The binder covers a largely helical face of a bacterial DUF4406 domain-containing protein, where nonpolar side chains lie among charged ones. The binder itself is a helical miniprotein of 86 residues. All structures and binding outcomes described here come from computation rather than experiment.

Target sequence: MKVYLAGPMTGYVGHNFPAFNYAAKVLRDRGFEVINPAELVEDPTKPWEYYMRRDIPLLCECEAIALLPGWTESRGADLEDSIANALGMPEIIVSDYVAPIDQHNIHGKKEPING

Starting binder: MIKLEEIIKEVYAKAEEFDEDILDEFEVSGEEIFELANSDDPIKEKLAKILAEYFEIGEKEGIDSDEIYKEIAILLIKILKKLKKQ

The binder's fourth and fifth helices lie across a target surface running from Trp48, Glu49 and Arg53 past Ile56, Pro57 and Cys60 to Leu87. Substitutions always refer to the binder. Each mutant is compared with the parent, the best design so far, and its substitutions are kept only if it improves on that parent.

## Mutant 1

Glu53Thr, Glu61Leu, Asp66Glu and Ile68Lys come first. Binder Glu53 grazes target Leu79, while binder Glu61 lies against target Glu49 and Tyr50 and forms a salt bridge with Arg53. The other positions have no lasting target contact.

If these substitutions are introduced, the predicted verdict is severe impairment. No reliable pose emerges, so contacts cannot identify the cause, and the starting design remains the parent.

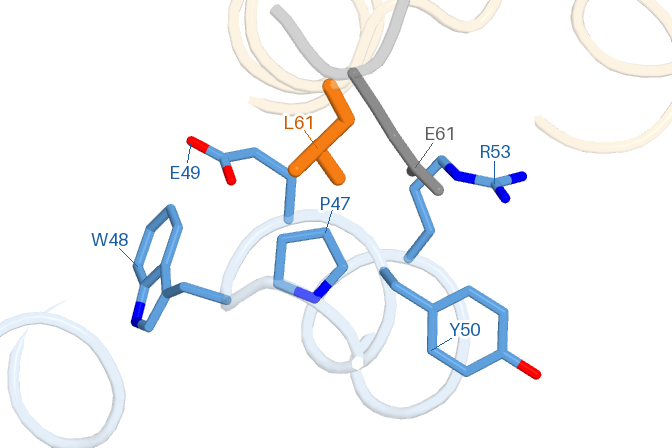
Glu61Leu overlaid on the parent's pose near target Glu49, Tyr50 and Arg53, with the old side chain gray, the new one orange and target residues blue. Throughout, dashed lines are the polar contacts of just the one model drawn; the text goes by what most predictions agree on, which may be fewer bonds.

## Mutant 2

Gly58Leu is paired with Lys82Ile. Gly58 just reaches target Arg53; Lys82 hydrogen-bonds to the backbone of target Cys62 and rests on Leu87 and Met89.

The pair is predicted to be highly unfavorable for binding, and the binder's placement becomes uncertain. Isoleucine cannot make lysine's hydrogen bond, and leucine needs far more room than glycine, but their effects cannot be separated here.

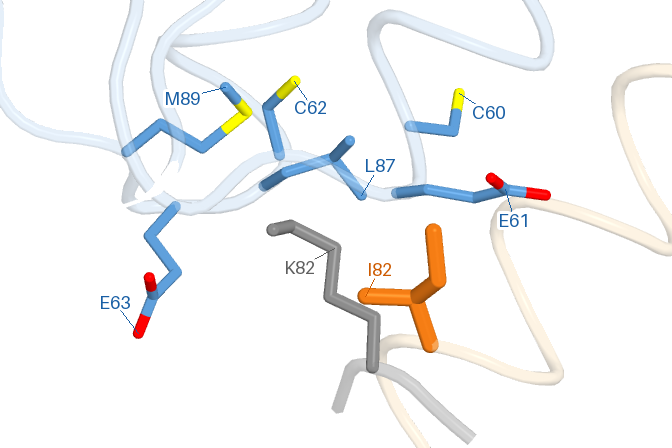
Lys82Ile beside target Cys60, Cys62, Leu87 and Met89.

## Mutant 3

Tyr54Trp and Lys82Arg enlarge both side chains. Tyr54 sits centrally on target Arg53, Ile56 and Pro57, while Lys82 reaches the target's Cys62 backbone.

Engineered into the parent, they greatly loosen predicted binding, leaving no dependable pose. Both preserve chemical character, so shape may be the difficulty.

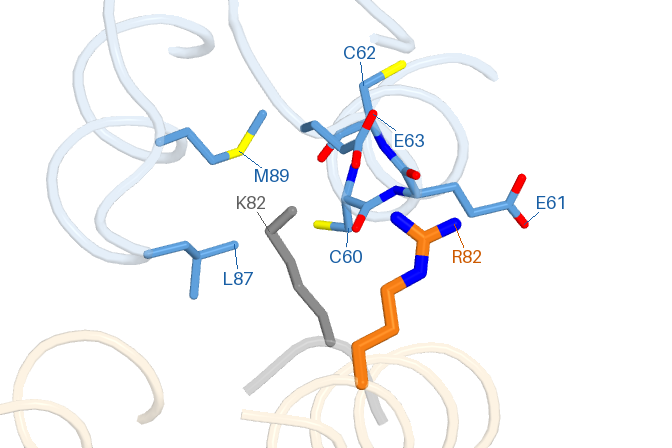
Lys82Arg superimposed on the parent's pose near target Cys62, Leu87 and Met89.

## Mutant 4

Ile63Phe alters a loop residue touching target Arg53, and Lys82Gln neutralizes the side chain bonded to target Cys62.

What this mutant does to predicted binding is reduce it. Phe63 still touches target Arg53, which binder Ile57 now also reaches. Gln82 keeps the hydrogen bond and its contact with target Leu87 but loses Met89. Reduced coverage of that nonpolar corner may contribute, as may the bulkier loop residue.

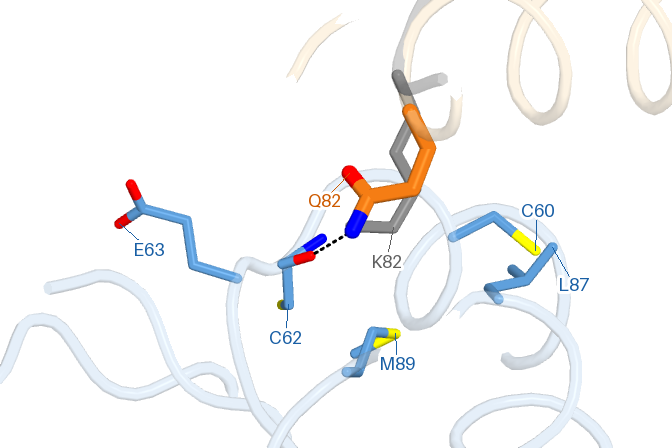
Lys82Gln with target Cys62, Leu87 and Met89.

## Mutant 5

Gly58Leu returns, at the fringe of target Arg53, alongside Ile79Leu. Binder Ile79 nestles against target Cys60 and Leu87.

The substitutions are expected to weaken the complex. Leu58 now lies against target Arg53, and binder Leu79 keeps isoleucine's partners. The contacts do not explain the decline, but they show that an added contact need not bring a gain.

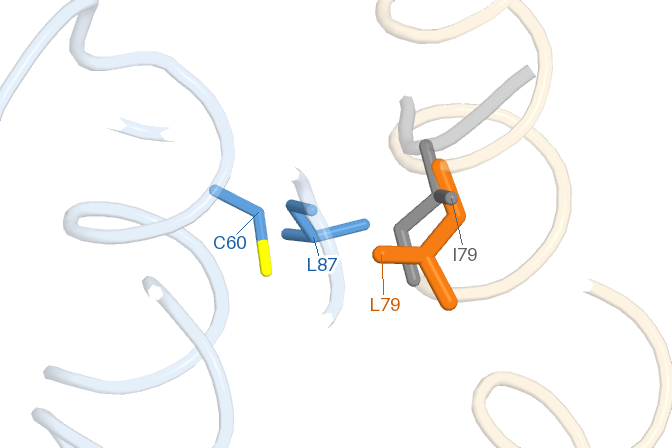
Ile79Leu against target Cys60 and Leu87.

## Mutant 6

Ile50His accompanies Lys82Arg. Ile50 covers target Ile83 and Leu87, and Lys82 meets Leu87 too, along with Cys62 and Met89.

With both installed, the design is predicted to be a far inferior binder, without a well-defined pose. Polar histidine probably suits this greasy patch poorly, although Arg82 has now appeared in two strongly disfavored mutants.

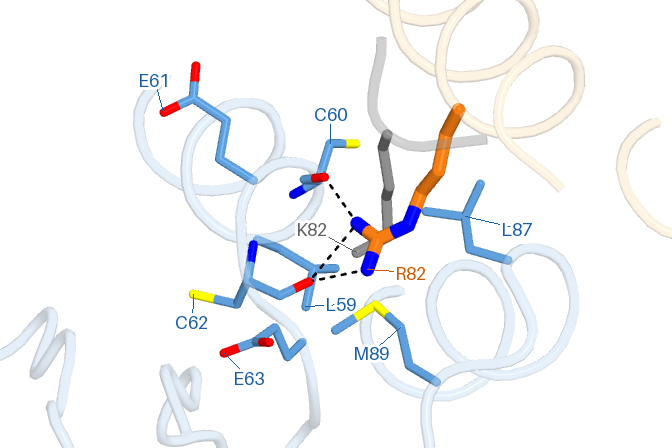
Lys82Arg near target Cys60, Cys62, Leu87 and Met89.

## Mutant 7

Ile63Val shortens the residue beside target Arg53. Leu75Phe enlarges one seated on target Ile56, Pro57 and Cys60.

If the two are introduced, the computed verdict is a large impairment, and the binder has no clear placement. A rigid ring may crowd the site that leucine fills, though valine could also be responsible.

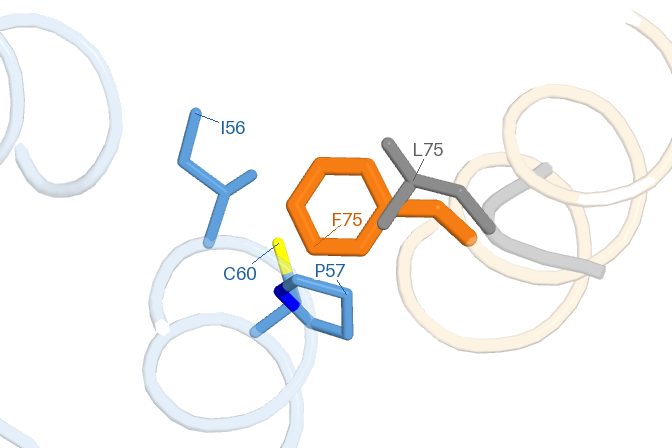
Leu75Phe overlaid on the parent's pose with target Ile56, Pro57 and Cys60.

## Mutant 8

This mutant combines Lys46Val, Tyr54Glu, Lys60Tyr and Leu75Pro. The lysines touch target Ala86 and Glu49, respectively, while Tyr54 and Leu75 share target Ile56 and Pro57.

The combination is strongly unfavorable for predicted binding and gives no trustworthy pose. Glutamate brings charge to a nonpolar center, and proline tends to break helices; either could suffice.

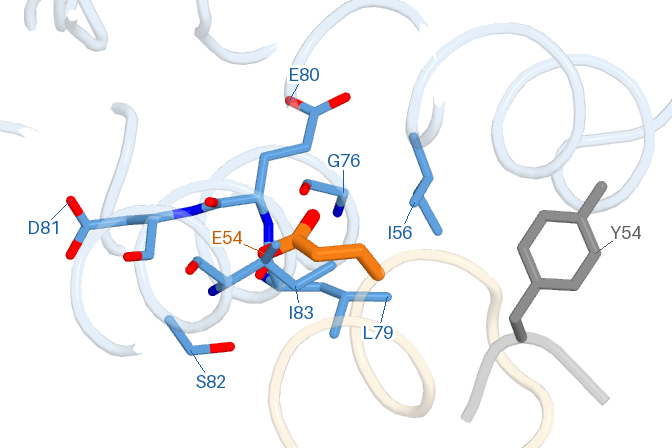
Tyr54Glu superimposed on the parent's pose near target Ile56, Leu79 and Ile83.

## Mutant 9

Glu53Thr and Lys82Ile are now combined. Binder Glu53 only skims target Leu79, and Lys82 bonds to target Cys62 while touching Leu87 and Met89.

Engineered into the parent, the pair tightens predicted binding, and this mutant becomes the new parent. Thr53 settles against target Leu79. Ile82 gives up the hydrogen bond and target Met89 but lies on Cys60 and Leu87. Binder Lys78 also gains target Cys60, and binder Gln86 meets Gly88.

Uncharged side chains plausibly match these nonpolar surfaces better. Each substitution fared badly in other company, however, so the benefit belongs to the pair.

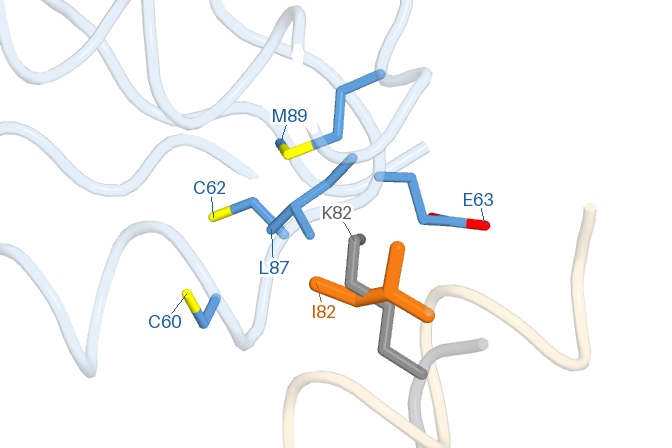
Lys82Ile among target Cys60, Cys62, Leu87 and Met89.

## Mutant 10

Thr53Met, Ile57Asp, Lys60His and Glu61Tyr remodel the fourth helix. Thr53 touches target Leu79, and Ile57 covers target Trp48, Glu49 and Met52. Binder Lys60 and Glu61 both meet target Glu49, with the glutamate also reaching Tyr50 and Arg53.

Relative to the parent, this mutant sharply reduces predicted binding, and its pose is unresolved. Aspartate is a plausible cause, since it places negative charge beside target Glu49 while removing nonpolar cover.

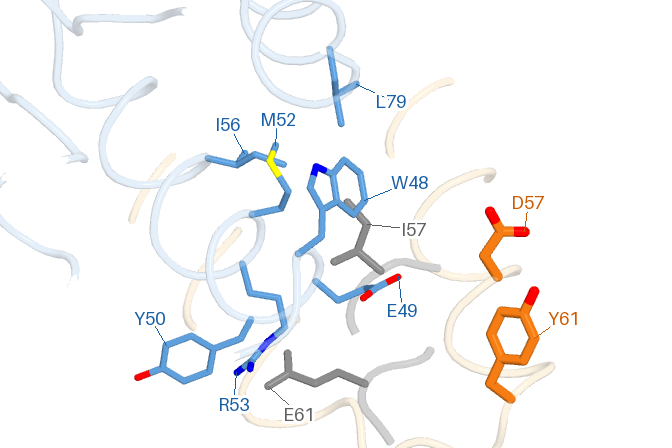
Ile57Asp and Glu61Tyr overlaid on the parent's pose near target Trp48, Glu49, Tyr50, Met52 and Arg53.

## Mutant 11

Gly58Leu, Glu61Ala, Ile63Glu and Ser65Glu follow. Gly58 brushes target Arg53, Ile63 leans on it, and binder Glu61 pairs with it while covering Glu49 and Tyr50. Ser65 has no stable target partner.

These changes are expected to weaken the complex. Leu58 contacts target Arg53, binder Glu63 forms a new salt bridge to it, and Glu65 stays clear. Ala61 scarcely reaches target Glu49, suggesting that a relocated salt bridge does not make up for the lost coverage. Leu58 may contribute too, since every mutant carrying it falls behind.

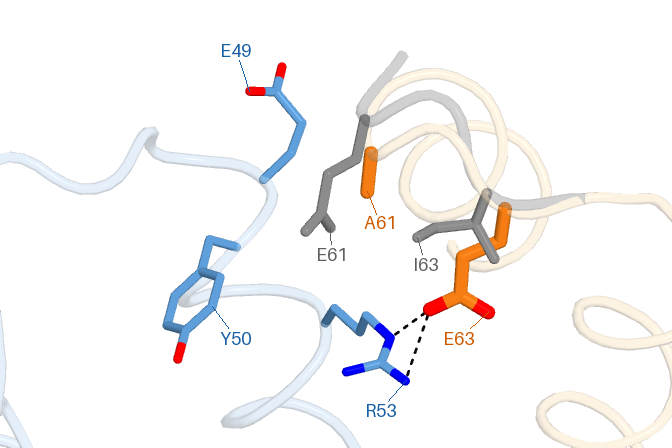
Glu61Ala and Ile63Glu around target Glu49, Tyr50 and Arg53.

## Mutant 12

Tyr54Ile, Ile63Val, Ile82Val and Leu83Ala all shrink side chains. In this parent, Tyr54 hydrogen-bonds to the backbone of target Arg53 besides covering Ile56 and Pro57. Ile63 touches target Arg53, Ile82 meets Cys60 and Leu87, and binder Leu83 grazes Leu87.

With these installed, the design is modelled as a much poorer binder, lacking a settled pose. The smaller residues probably leave gaps, and isoleucine cannot supply tyrosine's hydrogen bond.

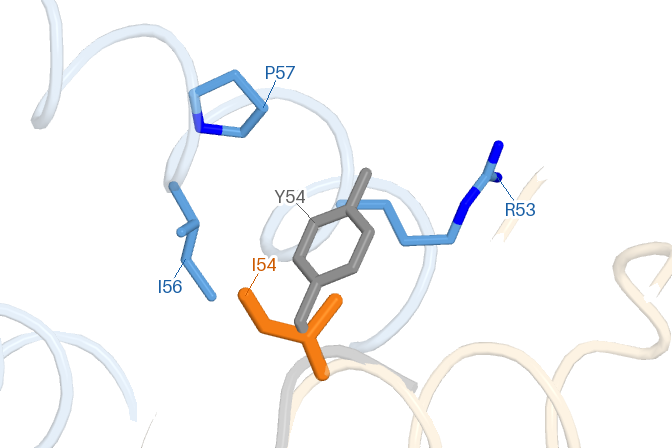
Tyr54Ile superimposed on the parent's pose with target Arg53, Ile56 and Pro57.

## Mutant 13

Leu47Tyr, Ile50Glu, Tyr54Gln and Ile82Val are next. Leu47 lightly touches target Leu87, which Ile50 and Ile82 cover along with target Ile83 and Cys60, respectively. Tyr54 spans target Arg53, Ile56 and Pro57.

If all are introduced, the predicted result is severe impairment, with no convincing pose. Burying glutamate and glutamine against nonpolar residues would strip away their water with little in return, a likely reason.

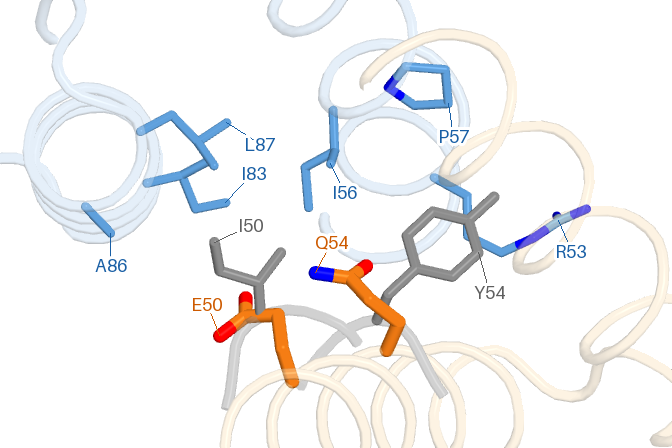
Ile50Glu and Tyr54Gln overlaid on the parent's pose near target Arg53, Ile56, Pro57, Ile83 and Leu87.

## Mutant 14

Ile57His changes the residue covering target Trp48, Glu49 and Met52, and Gln86Ser shortens the one touching target Gly88.

The pair is unfavorable for predicted binding, and the binder adopts a different pose. His57 now meets target Arg75 and Leu79 and hydrogen-bonds to Asp78, while Ser86 has no persistent partner. Together with the aspartate mutant, this suggests that the original seat favors a nonpolar residue at binder position 57.

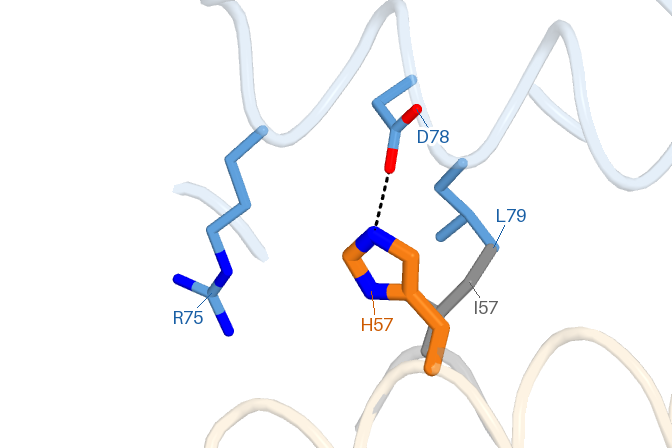
Ile57His with target Arg75, Asp78 and Leu79, the old binder overlaid on the new pose.

## Mutant 15

Ile8Val, Gly30Arg, Glu61Leu and Ile63Leu are combined. Ile8 and Gly30 lack steady target contacts. Binder Glu61 lies on target Glu49 and Tyr50 and is salt-bridged to Arg53, which Ile63 also touches.

Engineered into the parent, these substitutions greatly tighten predicted binding, and all are carried forward. Leu61 covers target Glu49, Tyr50 and Arg53, and Leu63 stays on Arg53; Val8 and Arg30 remain off the interface. Binder Phe26 gains target Glu61 and Ile82 gains Met89, while Lys78 leaves Pro57.

Leucine at 61 may help by keeping nonpolar coverage while removing a negative charge beside target Glu49. Yet it also appears in the strongly disfavored first mutant, so context matters and no single substitution earns the credit.

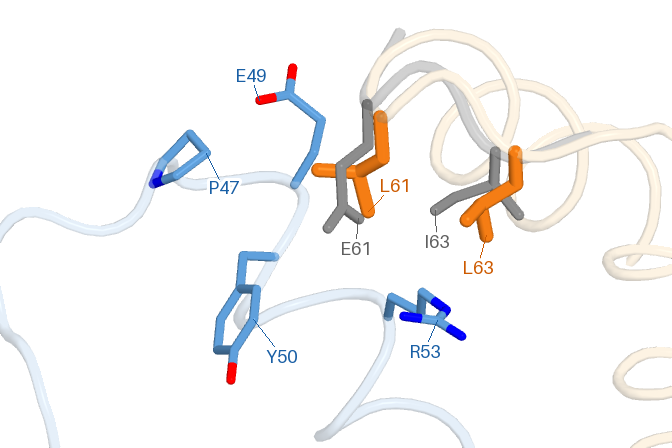
Glu61Leu and Ile63Leu beside target Glu49, Tyr50 and Arg53.

## Mutant 16

Leu47Phe enlarges a residue at the edge of target Leu87, and Leu63Met replaces one resting on target Arg53.

Their effect on predicted binding is a steep reduction, and the pose becomes uncertain. Both changes are conservative, and the contacts offer no explanation.

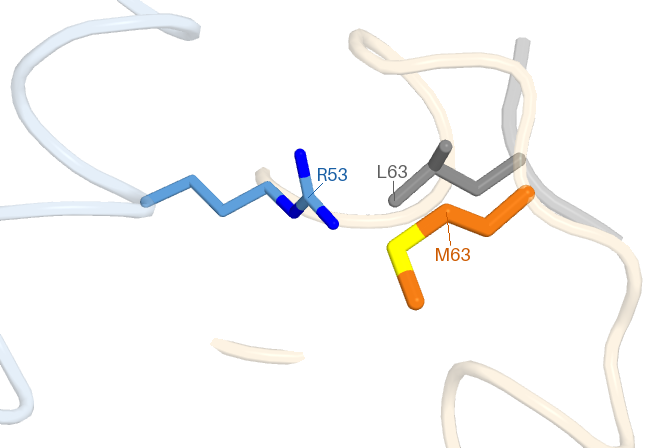
Leu63Met superimposed on the parent's pose next to target Arg53.

## Mutant 17

Leu61Glu and Ile82Lys restore starting residues, joined by Ile43Lys and Phe55Lys. Leu61 covers target Glu49, Tyr50 and Arg53; Ile82 covers Cys60, Leu87 and Met89. Ile43 skims target Ala86, and Phe55 has no regular target partner.

The set is expected to weaken the complex greatly. The salt bridge to target Arg53 and the hydrogen bond to Cys62 return, while Lys43 and Lys55 hold no target contact. Binder Lys78 regains target Pro57, and Lys60 moves clear of the like-charged target Arg75. However, binder Phe26 loses target Glu61, and Ile57 loses Trp48.

The recovered polar bonds apparently fail to offset the lost nonpolar contacts. The lysines at 43 and 55 may also destabilize the binder's own fold.

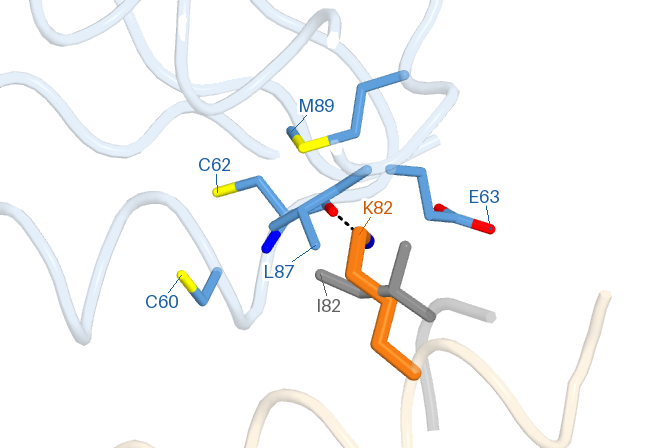
Ile82Lys near target Cys60, Cys62, Leu87 and Met89.

## Mutant 18

This mutant carries Lys46Val, Glu71Arg, Leu75Val and Ile82Met. Lys46 touches target Ala86, and Glu71 is salt-bridged to target Arg53. Leu75 covers target Ile56, Pro57 and Cys60, while Ile82 covers Cys60, Leu87 and Met89.

With these installed, the design is predicted to be a far inferior binder, with no credible pose. Arg71 would turn attraction to target Arg53 into repulsion, and valine may underfill leucine's site.

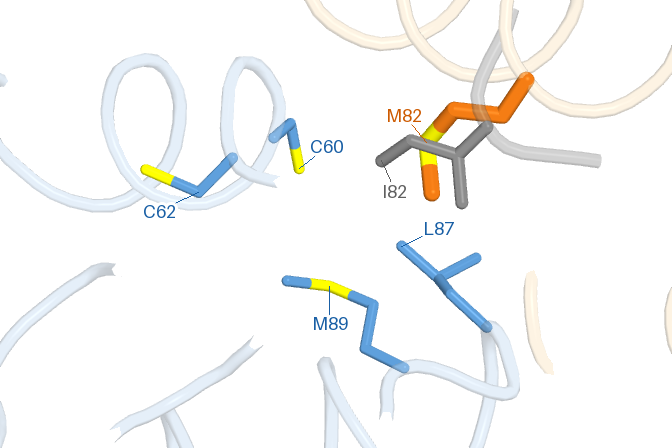
Ile82Met overlaid on the parent's pose with target Cys60, Leu87 and Met89.

## What the target favors

Mutant 15 is the best design overall, with a confidently modelled interface and predicted binding far better than the start. It carries Ile8Val, Gly30Arg, Glu53Thr, Glu61Leu, Ile63Leu and Lys82Ile.

Final binder: MIKLEEIVKEVYAKAEEFDEDILDEFEVSREEIFELANSDDPIKEKLAKILATYFEIGEKLGLDSDEIYKEIAILLIKILKILKKQ

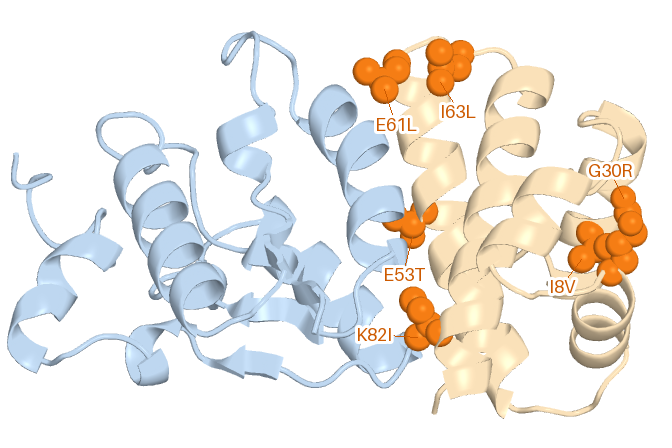
The final complex, with the target pale blue, the binder pale orange and side chains that differ from the start as orange spheres.

Because substitutions always come in groups, preferences at single positions are inferences. The predictions favor a closely fitted nonpolar center: binder Tyr54 and Leu75 over target Ile56 and Pro57, with the tyrosine also hydrogen-bonded to the target's Arg53 backbone. Binder Ile50, Ile79 and Ile82 surround target Leu87, and the small, uncharged Thr53 meets target Leu79. At the other end, binder Ile57 covers target Trp48 and Met52, while Leu61 lies over Glu49 and Tyr50.

Target Arg53 is best served in these models by both kinds of chemistry, with binder Leu61 and Leu63 alongside it and Glu67 and Glu71 forming salt bridges. Binder Lys78 similarly pairs with target Glu61.

The predictions disfavor mutants with polar or charged residues at binder positions 50, 54 and 57, leucine in place of Gly58, or arginine at 71 or 82. Those that resize Tyr54 or Leu75 also fare poorly. Overall, they favor snug nonpolar coverage flanked by complementary charges, even at the price of an individual hydrogen bond or salt bridge.